The target was the preprotein translocase subunit SecB from Bifidobacterium.

Target sequence: MAKRIIQMGLISSHSTYDSDVLELSNAEFDVSVRQGVTEMKGQRWPLELELNLVIREKMDVSKKESMETAFEVTMRYRLELDDNEITTDALKKDVYAATWPYCRKDINAMFFLYQLPSPLLPFSIG

Starting nanobody binder, numbered sequentially along the chain: QLQLVESGGGLVQAGGSLRLSCTASGFGNTMGWFRQGPGKEREFVASINVNSGNPYYADSVKGRFTISRDNAKNTLYLQMNSLKSEDTAVYYCAATERPFSARPERWDYWGKGTRVTVSS

Computed backbone of the complex, before any changes:
Amino acid sequence: MAKRIIQMGLISSHSTYDSDVLELSNAEFDVSVRQGVTEMKGQRWPLELELNLVIREKMDVSKKESMETAFEVTMRYRLELDDNEITTDALKKDVYAATWPYCRKDINAMFFLYQLPSPLLPFSIG
Amino acid sequence: QLQLVESGGGLVQAGGSLRLSCTASGFGNTMGWFRQGPGKEREFVASINVNSGNPYYADSVKGRFTISRDNAKNTLYLQMNSLKSEDTAVYYCAATERPFSARPERWDYWGKGTRVTVSS
Repeated sequence: MAKRIIQMGLISSHSTYDSDVLELSNAEFDVSVRQGVTEMKGQRWPLELELNLVIREKMDVSKKESMETAFEVTMRYRLELDDNEITTDALKKDVYAATWPYCRKDINAMFFLYQLPSPLLPFSIG
Repeated sequence: QLQLVESGGGLVQAGGSLRLSCTASGFGNTMGWFRQGPGKEREFVASINVNSGNPYYADSVKGRFTISRDNAKNTLYLQMNSLKSEDTAVYYCAATERPFSARPERWDYWGKGTRVTVSS
């Protein structure tokens, strides 16, 4: 069931990148996304969303555990939706789907700040 | 200048456990542990992203070692269980503003190390 954003505000972001890793012209990159949402009882905003995104370079296919990280960001948002129920994993996934385009926009803005080409992030996750 | 001070090293019998601590004057983006065994190059052991809490482990220690951080005490921990003689090394706490890397040369700050000896 789709949820509609009433209000969403970035509380904090922490990002870093490694230009030496990003300069490798033949590198393949993997993107990993983790999301979590929690209920904020007694707060002005009913929910808090956390997103972690990691972009890694594959340097040697035989050594997956030694992949170098090119970019990493952790973002936290205060959030209100038209339906704030998150008691099941399915309901949490609805939150992630509704909020992802806004998170992606913020990540693209960070790449712009770093003077990097926009990453090829999917329009939807889930 | 970020300062890192390790403690908790010592002599332990194979199969035993130790917990290493690293007190930091501040954190970079990534904190971690490296080790250098006799006659070997310095090698990656474990890391943790300060903001996400995501850990990474070298294959040789997966399932036996656990990295963690106490936010209130500005302290990084390495819990080492099921110790083996090949774990004998000087263990170094390290920090970097860069994302995770298994390569020691990409880390900006280093402690002086604490010795761990595992007797067989």

All structures and binding effects described here were computed rather than measured, and could be mistaken.

## Mutant 1: A102P

Binder Ala102 only grazed target Ser66 and Glu68. In the computational screen, A102P was predicted to strengthen binding, and it entered the parent sequence, the best design so far. Proline rested against both residues and also reached target Glu65. Its ring probably filled space beside this target loop while stiffening the binder's backbone.

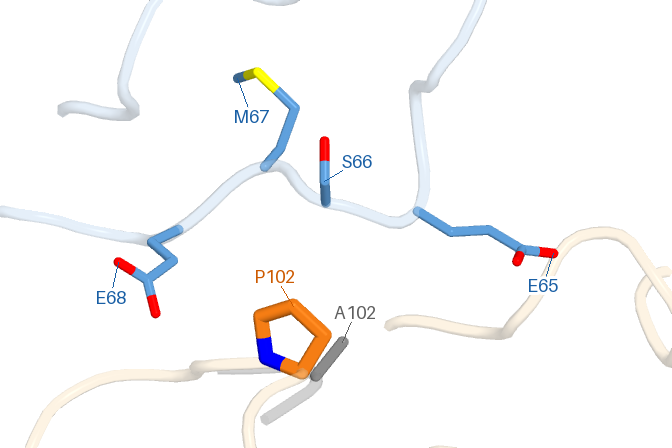
A102P is shown near target Glu65, Ser66 and Glu68, with the old side chain gray, the new one orange and target residues blue. Each close-up shows one of several predicted models, with close polar atoms joined by dashes; the text counts only contacts that most of the models share.

## Mutant 2: R106K and W107Y

Binder Arg106 formed salt bridges with target Asp18 and Asp20, while its neighbor Trp107 made no lasting target contact. Predicted affinity following R106K and W107Y turned out higher, and both were carried forward. Lys106 bridged target Asp18 and Glu68, while Tyr107 still lacked a steady contact. Lysine may have fitted better between these acids, but neither mutation was tested alone, so neither could take the credit.

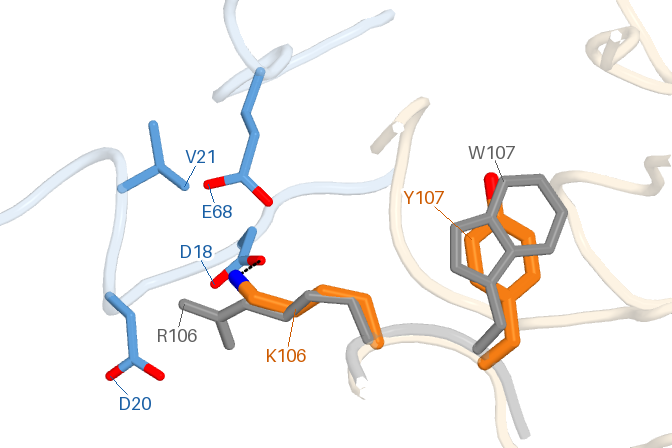
R106K and W107Y are shown with target Asp18, Asp20 and Glu68.

## Mutant 3: S101M

Binder Ser101 lay against target Glu68 and hydrogen-bonded to it. S101M was flagged for a possible large loss of affinity, so serine stayed. Methionine still touched Glu68 but made no hydrogen bond, and binder Lys106 lost both salt bridges. Despite new contacts elsewhere, removing the small hydroxyl side chain apparently unsettled this polar network.

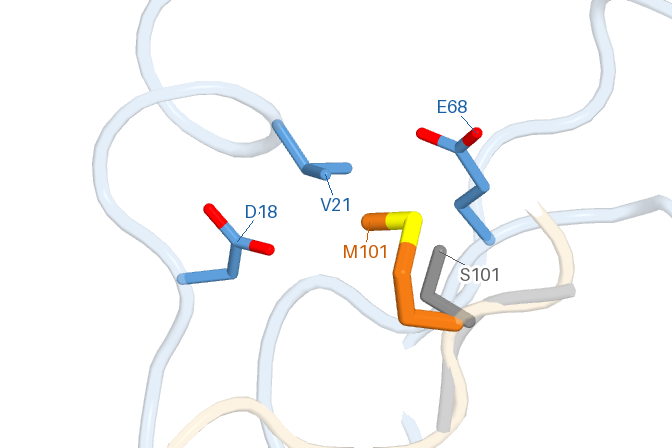
S101M is shown with target Asp18, Val21 and Glu68.

## Mutant 4: P99L

Binder Pro99 nestled against target Thr16, Tyr17, Asp18 and Thr69. P99L was predicted to render the binder far less potent at binding than the parent sequence, and was dropped. Leucine kept target Thr16 and Thr69 but traded the others for Ala70, Phe71 and Glu72. Binder Glu97 lost its backbone hydrogen bond to target Thr16, suggesting that proline's compact ring had held the loop in position.

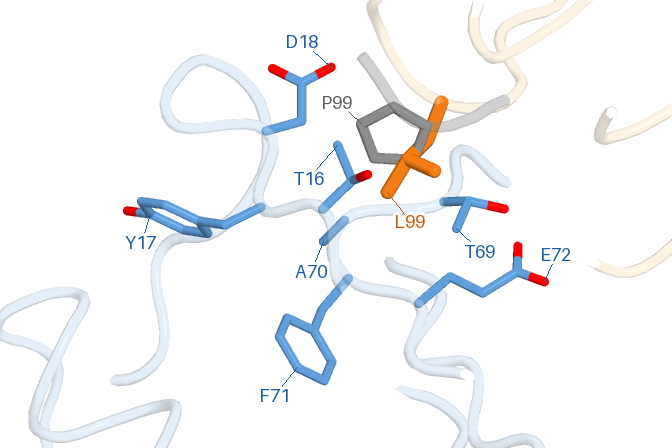
P99L is shown with target Thr16 to Asp18 and Thr69 to Glu72.

## Mutant 5: N29I

Binder Asn29 rested on target Thr16. In the screen, N29I was predicted to leave binding about unchanged, and it was not adopted. Isoleucine made the same contact, although binder Lys106 lost its salt bridge to target Glu68. The contact with Thr16 apparently did not require an amide.

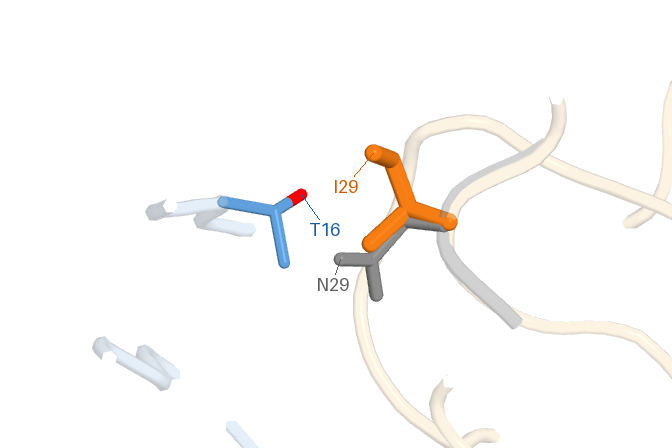
N29I is shown beside target Thr16.

## Mutant 6: P99I

This mutation replaced binder Pro99, which touched target Thr16, Tyr17, Asp18 and Thr69. Computed affinity following P99I came out far lower, and proline was retained. The mutant could not be placed reliably on the target, leaving its contacts unknown. A branched hydrophobic side chain probably could not reproduce the backbone constraint of proline.

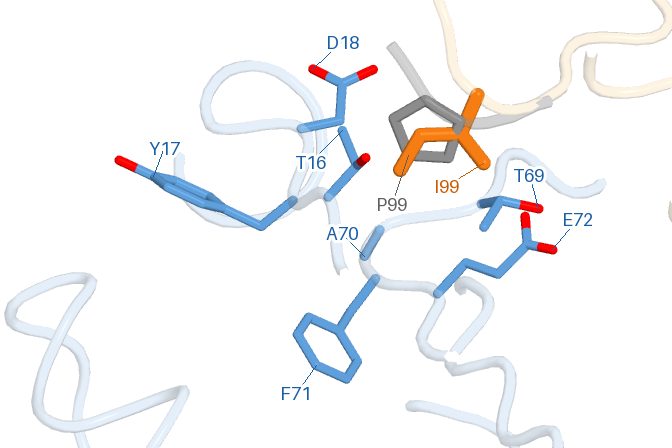
P99I is shown with target Thr16 to Asp18 and Thr69 to Glu72.

## Mutant 7: N49R

Binder Asn49 sat against target Glu72 and hydrogen-bonded to it. N49R was flagged for a possible large affinity loss and was discarded. No dependable bound structure emerged. Although arginine can pair with glutamate, this site may have had room only for a short polar side chain.

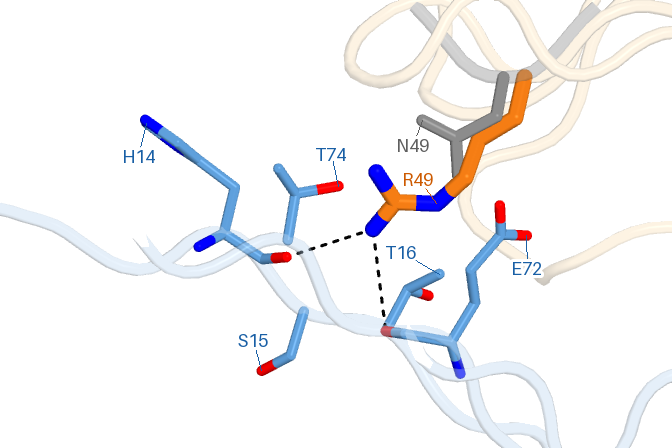
N49R is shown with target His14, Thr16, Glu72 and Thr74.

## Mutant 8: F100G

Binder Phe100 shared a backbone-to-backbone hydrogen bond with target Thr69. F100G was expected to make the binder bind less tightly than the parent sequence, which was kept. Glycine scarcely reached Thr69, and binder Ser52 and Asn54 lost hydrogen bonds to target Glu72. Even a backbone contact can depend on its side chain, and glycine probably left the loop too flexible.

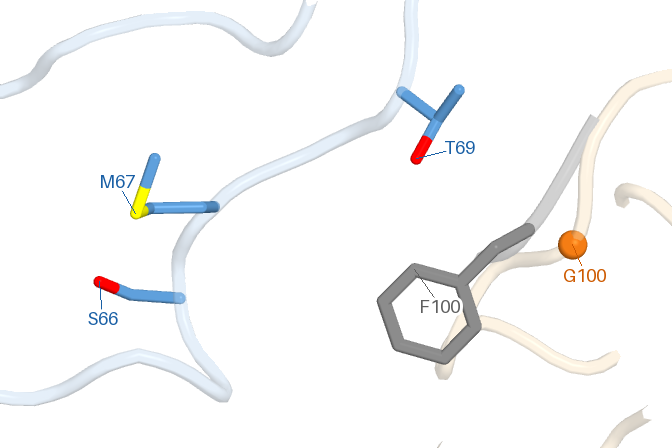
F100G is shown with target Ser66, Met67 and Thr69.

## Mutant 9: R98N

In the parent sequence, binder Arg98 only brushed target Thr16 and Asp18. The screen predicted that R98N would greatly weaken binding, so arginine stayed. Asparagine lightly touched those residues and target Tyr17, while binder Ser101 lost its packing against target Glu68 and binder Lys106 its salt bridge there. The slight direct contacts did not explain so large an effect, which may have been indirect.

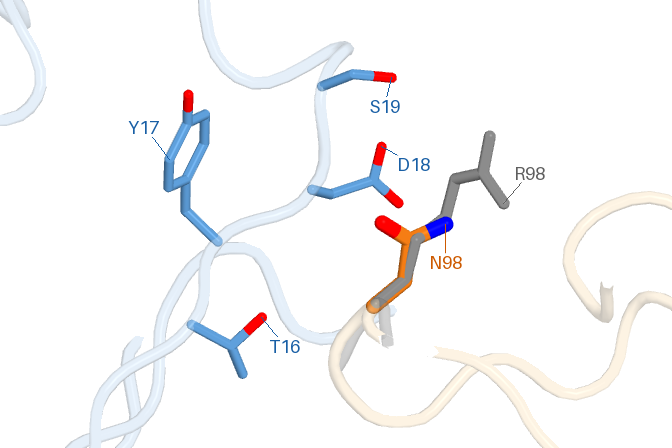
R98N is shown with target Thr16, Tyr17 and Asp18.

## Mutant 10: N49L and P99I

Binder Asn49 hydrogen-bonded to target Glu72, and binder Pro99 lay on target Thr16, Tyr17, Asp18 and Thr69. Modelled affinity following N49L and P99I turned out far lower, and neither was kept. No trustworthy binding arrangement was found. Because P99I alone had done similar damage, the effect of N49L remained unknown.

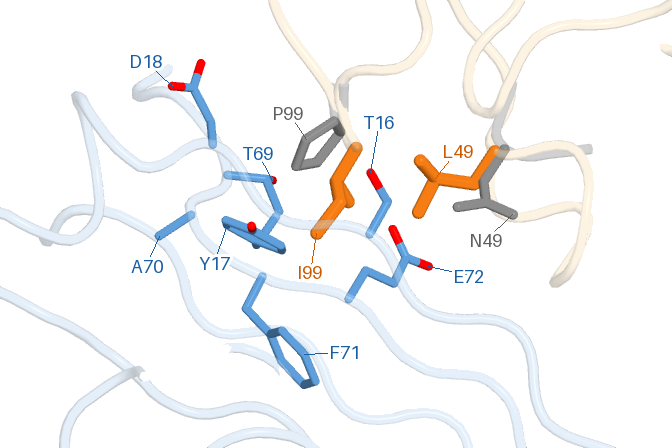
N49L and P99I are laid onto the parent sequence's pose, near target Thr16 to Asp18 and Thr69 to Glu72.

## Mutant 11: N54I

Binder Asn54 hydrogen-bonded to target Arg34, Asn52 and Glu72. N54I was flagged as possibly neutral for predicted affinity, and the parent sequence stood. Isoleucine instead leaned on Arg34 and Asn52, while target Glu72 lost a hydrogen bond from binder Ser52 and gained one from binder Asn29. The new contacts may have offset those lost.

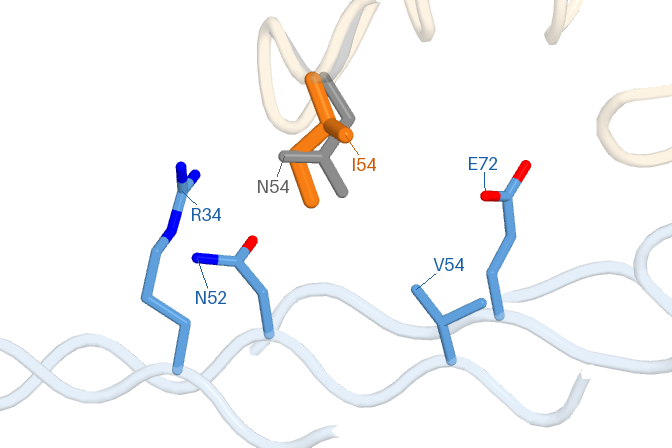
N54I is shown with target Arg34, Asn52 and Glu72.

## Mutant 12: R98W

Binder Arg98 made only glancing contact with target Thr16 and Asp18. R98W was predicted to yield a far weaker binder than the parent sequence and was set aside. The modelled complex was too uncertain to interpret. Both replacements at this position removed a positive charge, so attraction to the acidic patch around target Asp18 may have mattered.

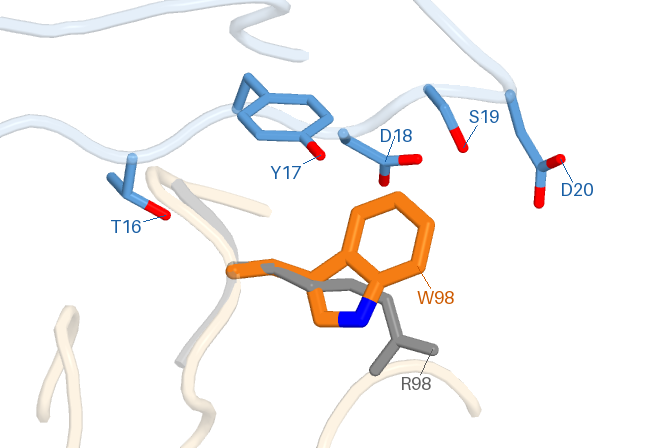
R98W is laid onto the parent sequence's pose, near target Thr16, Asp18 and Asp20.

## Mutant 13: Y56M

Binder Tyr56 skimmed target Val54, Arg56, Thr69 and Glu72. In the screen, Y56M was predicted to weaken binding, so tyrosine remained. Methionine kept only a faint contact with Arg56, and binder Ser52 and Asn54 lost their hydrogen bonds to target Glu72. The aromatic ring may have braced these polar neighbors.

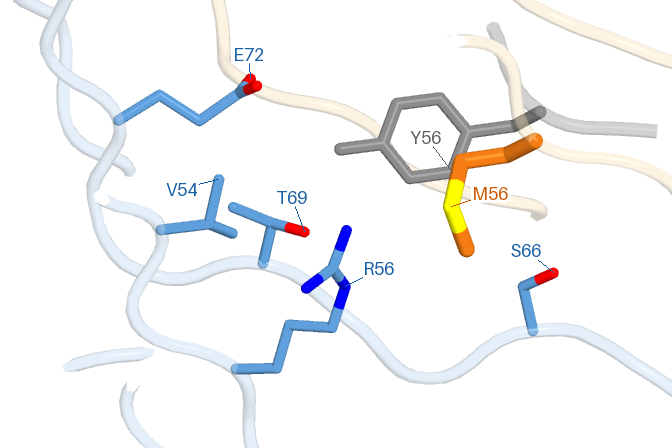
Y56M is shown with target Val54, Arg56, Thr69 and Glu72.

## Mutant 14: N29S

Binder Asn29 lay against target Thr16. Predicted affinity following N29S turned out higher, and the mutation joined the parent sequence. Serine preserved that contact, and binder Phe100 gained packing against target Glu68. Since isoleucine had been neutral here, smaller size may have let the binder settle, although the local contact alone did not explain the gain.

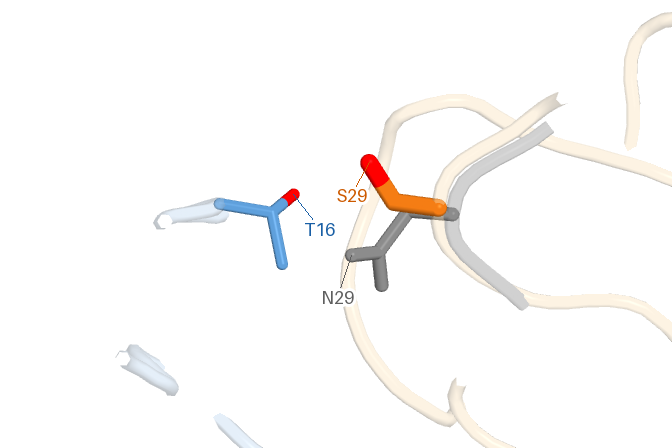
N29S is shown beside target Thr16.

## Mutant 15: S52V

Binder Ser52 hydrogen-bonded to target Glu72. S52V was flagged for a possible large drop in affinity and was not kept. Valine touched target Thr74 instead, and binder Tyr56 lost its packing against target Arg56. The same hydrogen bond had vanished without predicted cost in N54I, so valine's branched bulk probably mattered alongside the missing hydroxyl.

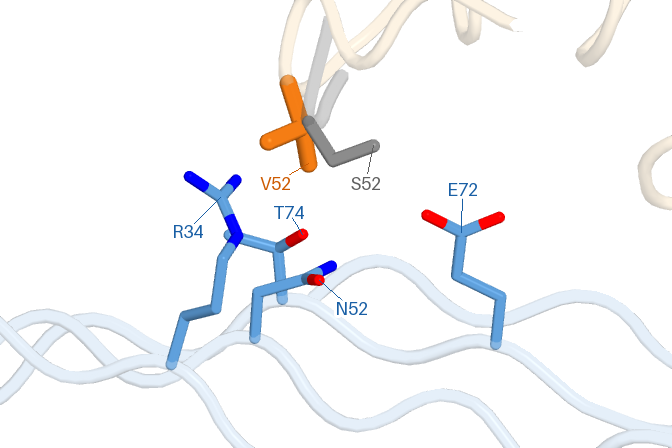
S52V is shown with target Arg34, Asn52, Glu72 and Thr74.

## Mutant 16: F100R

Binder Phe100 now pressed against target Glu68 and Thr69, keeping its backbone hydrogen bond to the latter. F100R was predicted to render binding far weaker than in the parent sequence, so phenylalanine stayed. The mutant had no reliable placement on the target. Taken with F100G, this suggested that the aromatic ring helped seat the loop.

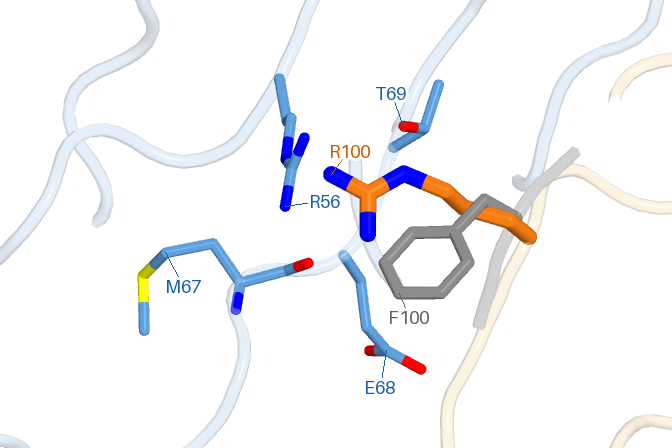
F100R is laid onto the parent sequence's pose, near target Arg56, Glu68 and Thr69.

## Mutant 17: N51Y and S101H

Binder Asn51 touched target His14, and binder Ser101 hydrogen-bonded to target Glu68. The screen predicted that N51Y with S101H would greatly weaken binding, and neither was adopted. Both new residues preserved those contacts, but binder Phe100 lost its packing on target Glu68 and its backbone bond to target Thr69. Added bulk may have displaced the loop, though neither mutation could be blamed individually.

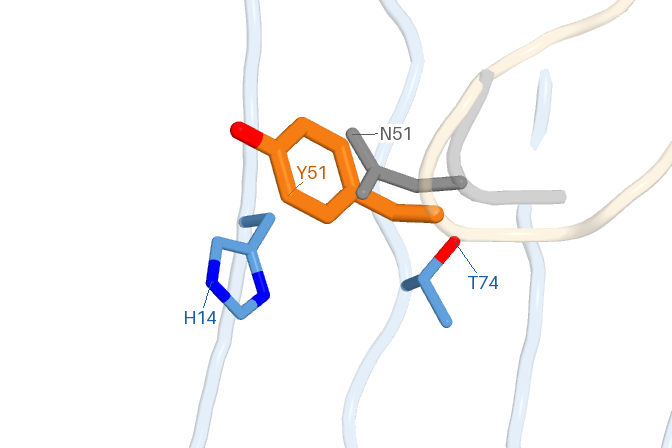
N51Y is shown with target His14 and Thr74.

## What the predictions favored

The best design carried N29S, A102P, R106K and W107Y. It was predicted to bind far better than the starting nanobody, with a confidently modelled interface.

Final sequence: QLQLVESGGGLVQAGGSLRLSCTASGFGSTMGWFRQGPGKEREFVASINVNSGNPYYADSVKGRFTISRDNAKNTLYLQMNSLKSEDTAVYYCAATERPFSPRPEKYDYWGKGTRVTVSS

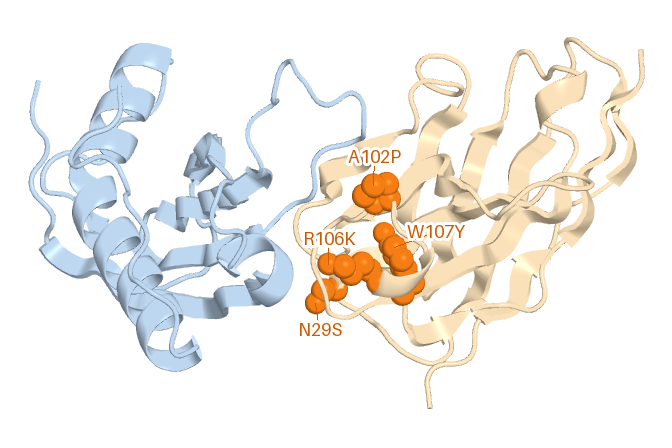
The final complex is shown with the target pale blue, the binder pale orange and side chains that differ from the start as orange spheres.

The predictions favored a firmly shaped binder loop lying across target Thr16 to Asp18 and Glu68 to Thr69. On the binder, this meant prolines at 99 and 102, aromatic Phe100 and small, hydrogen-bonding Ser101. Positive binder residues appeared to suit the acidic surroundings: Arg98 resisted replacement, Arg103 paired with target Glu68, and Lys106, introduced together with Tyr107, bridged target Asp18 and Glu68.

Around target Glu72, the models favored the binder's short polar Asn49 and Ser52, with its aromatic Tyr56 against target Arg56. Binder position 29 did best with serine beside target Thr16, and position 54 tolerated isoleucine. The predictions argued against replacing Pro99, removing the charge at 98 or the rings at 56 and 100, and enlarging the side chains at 49, 52 or 101.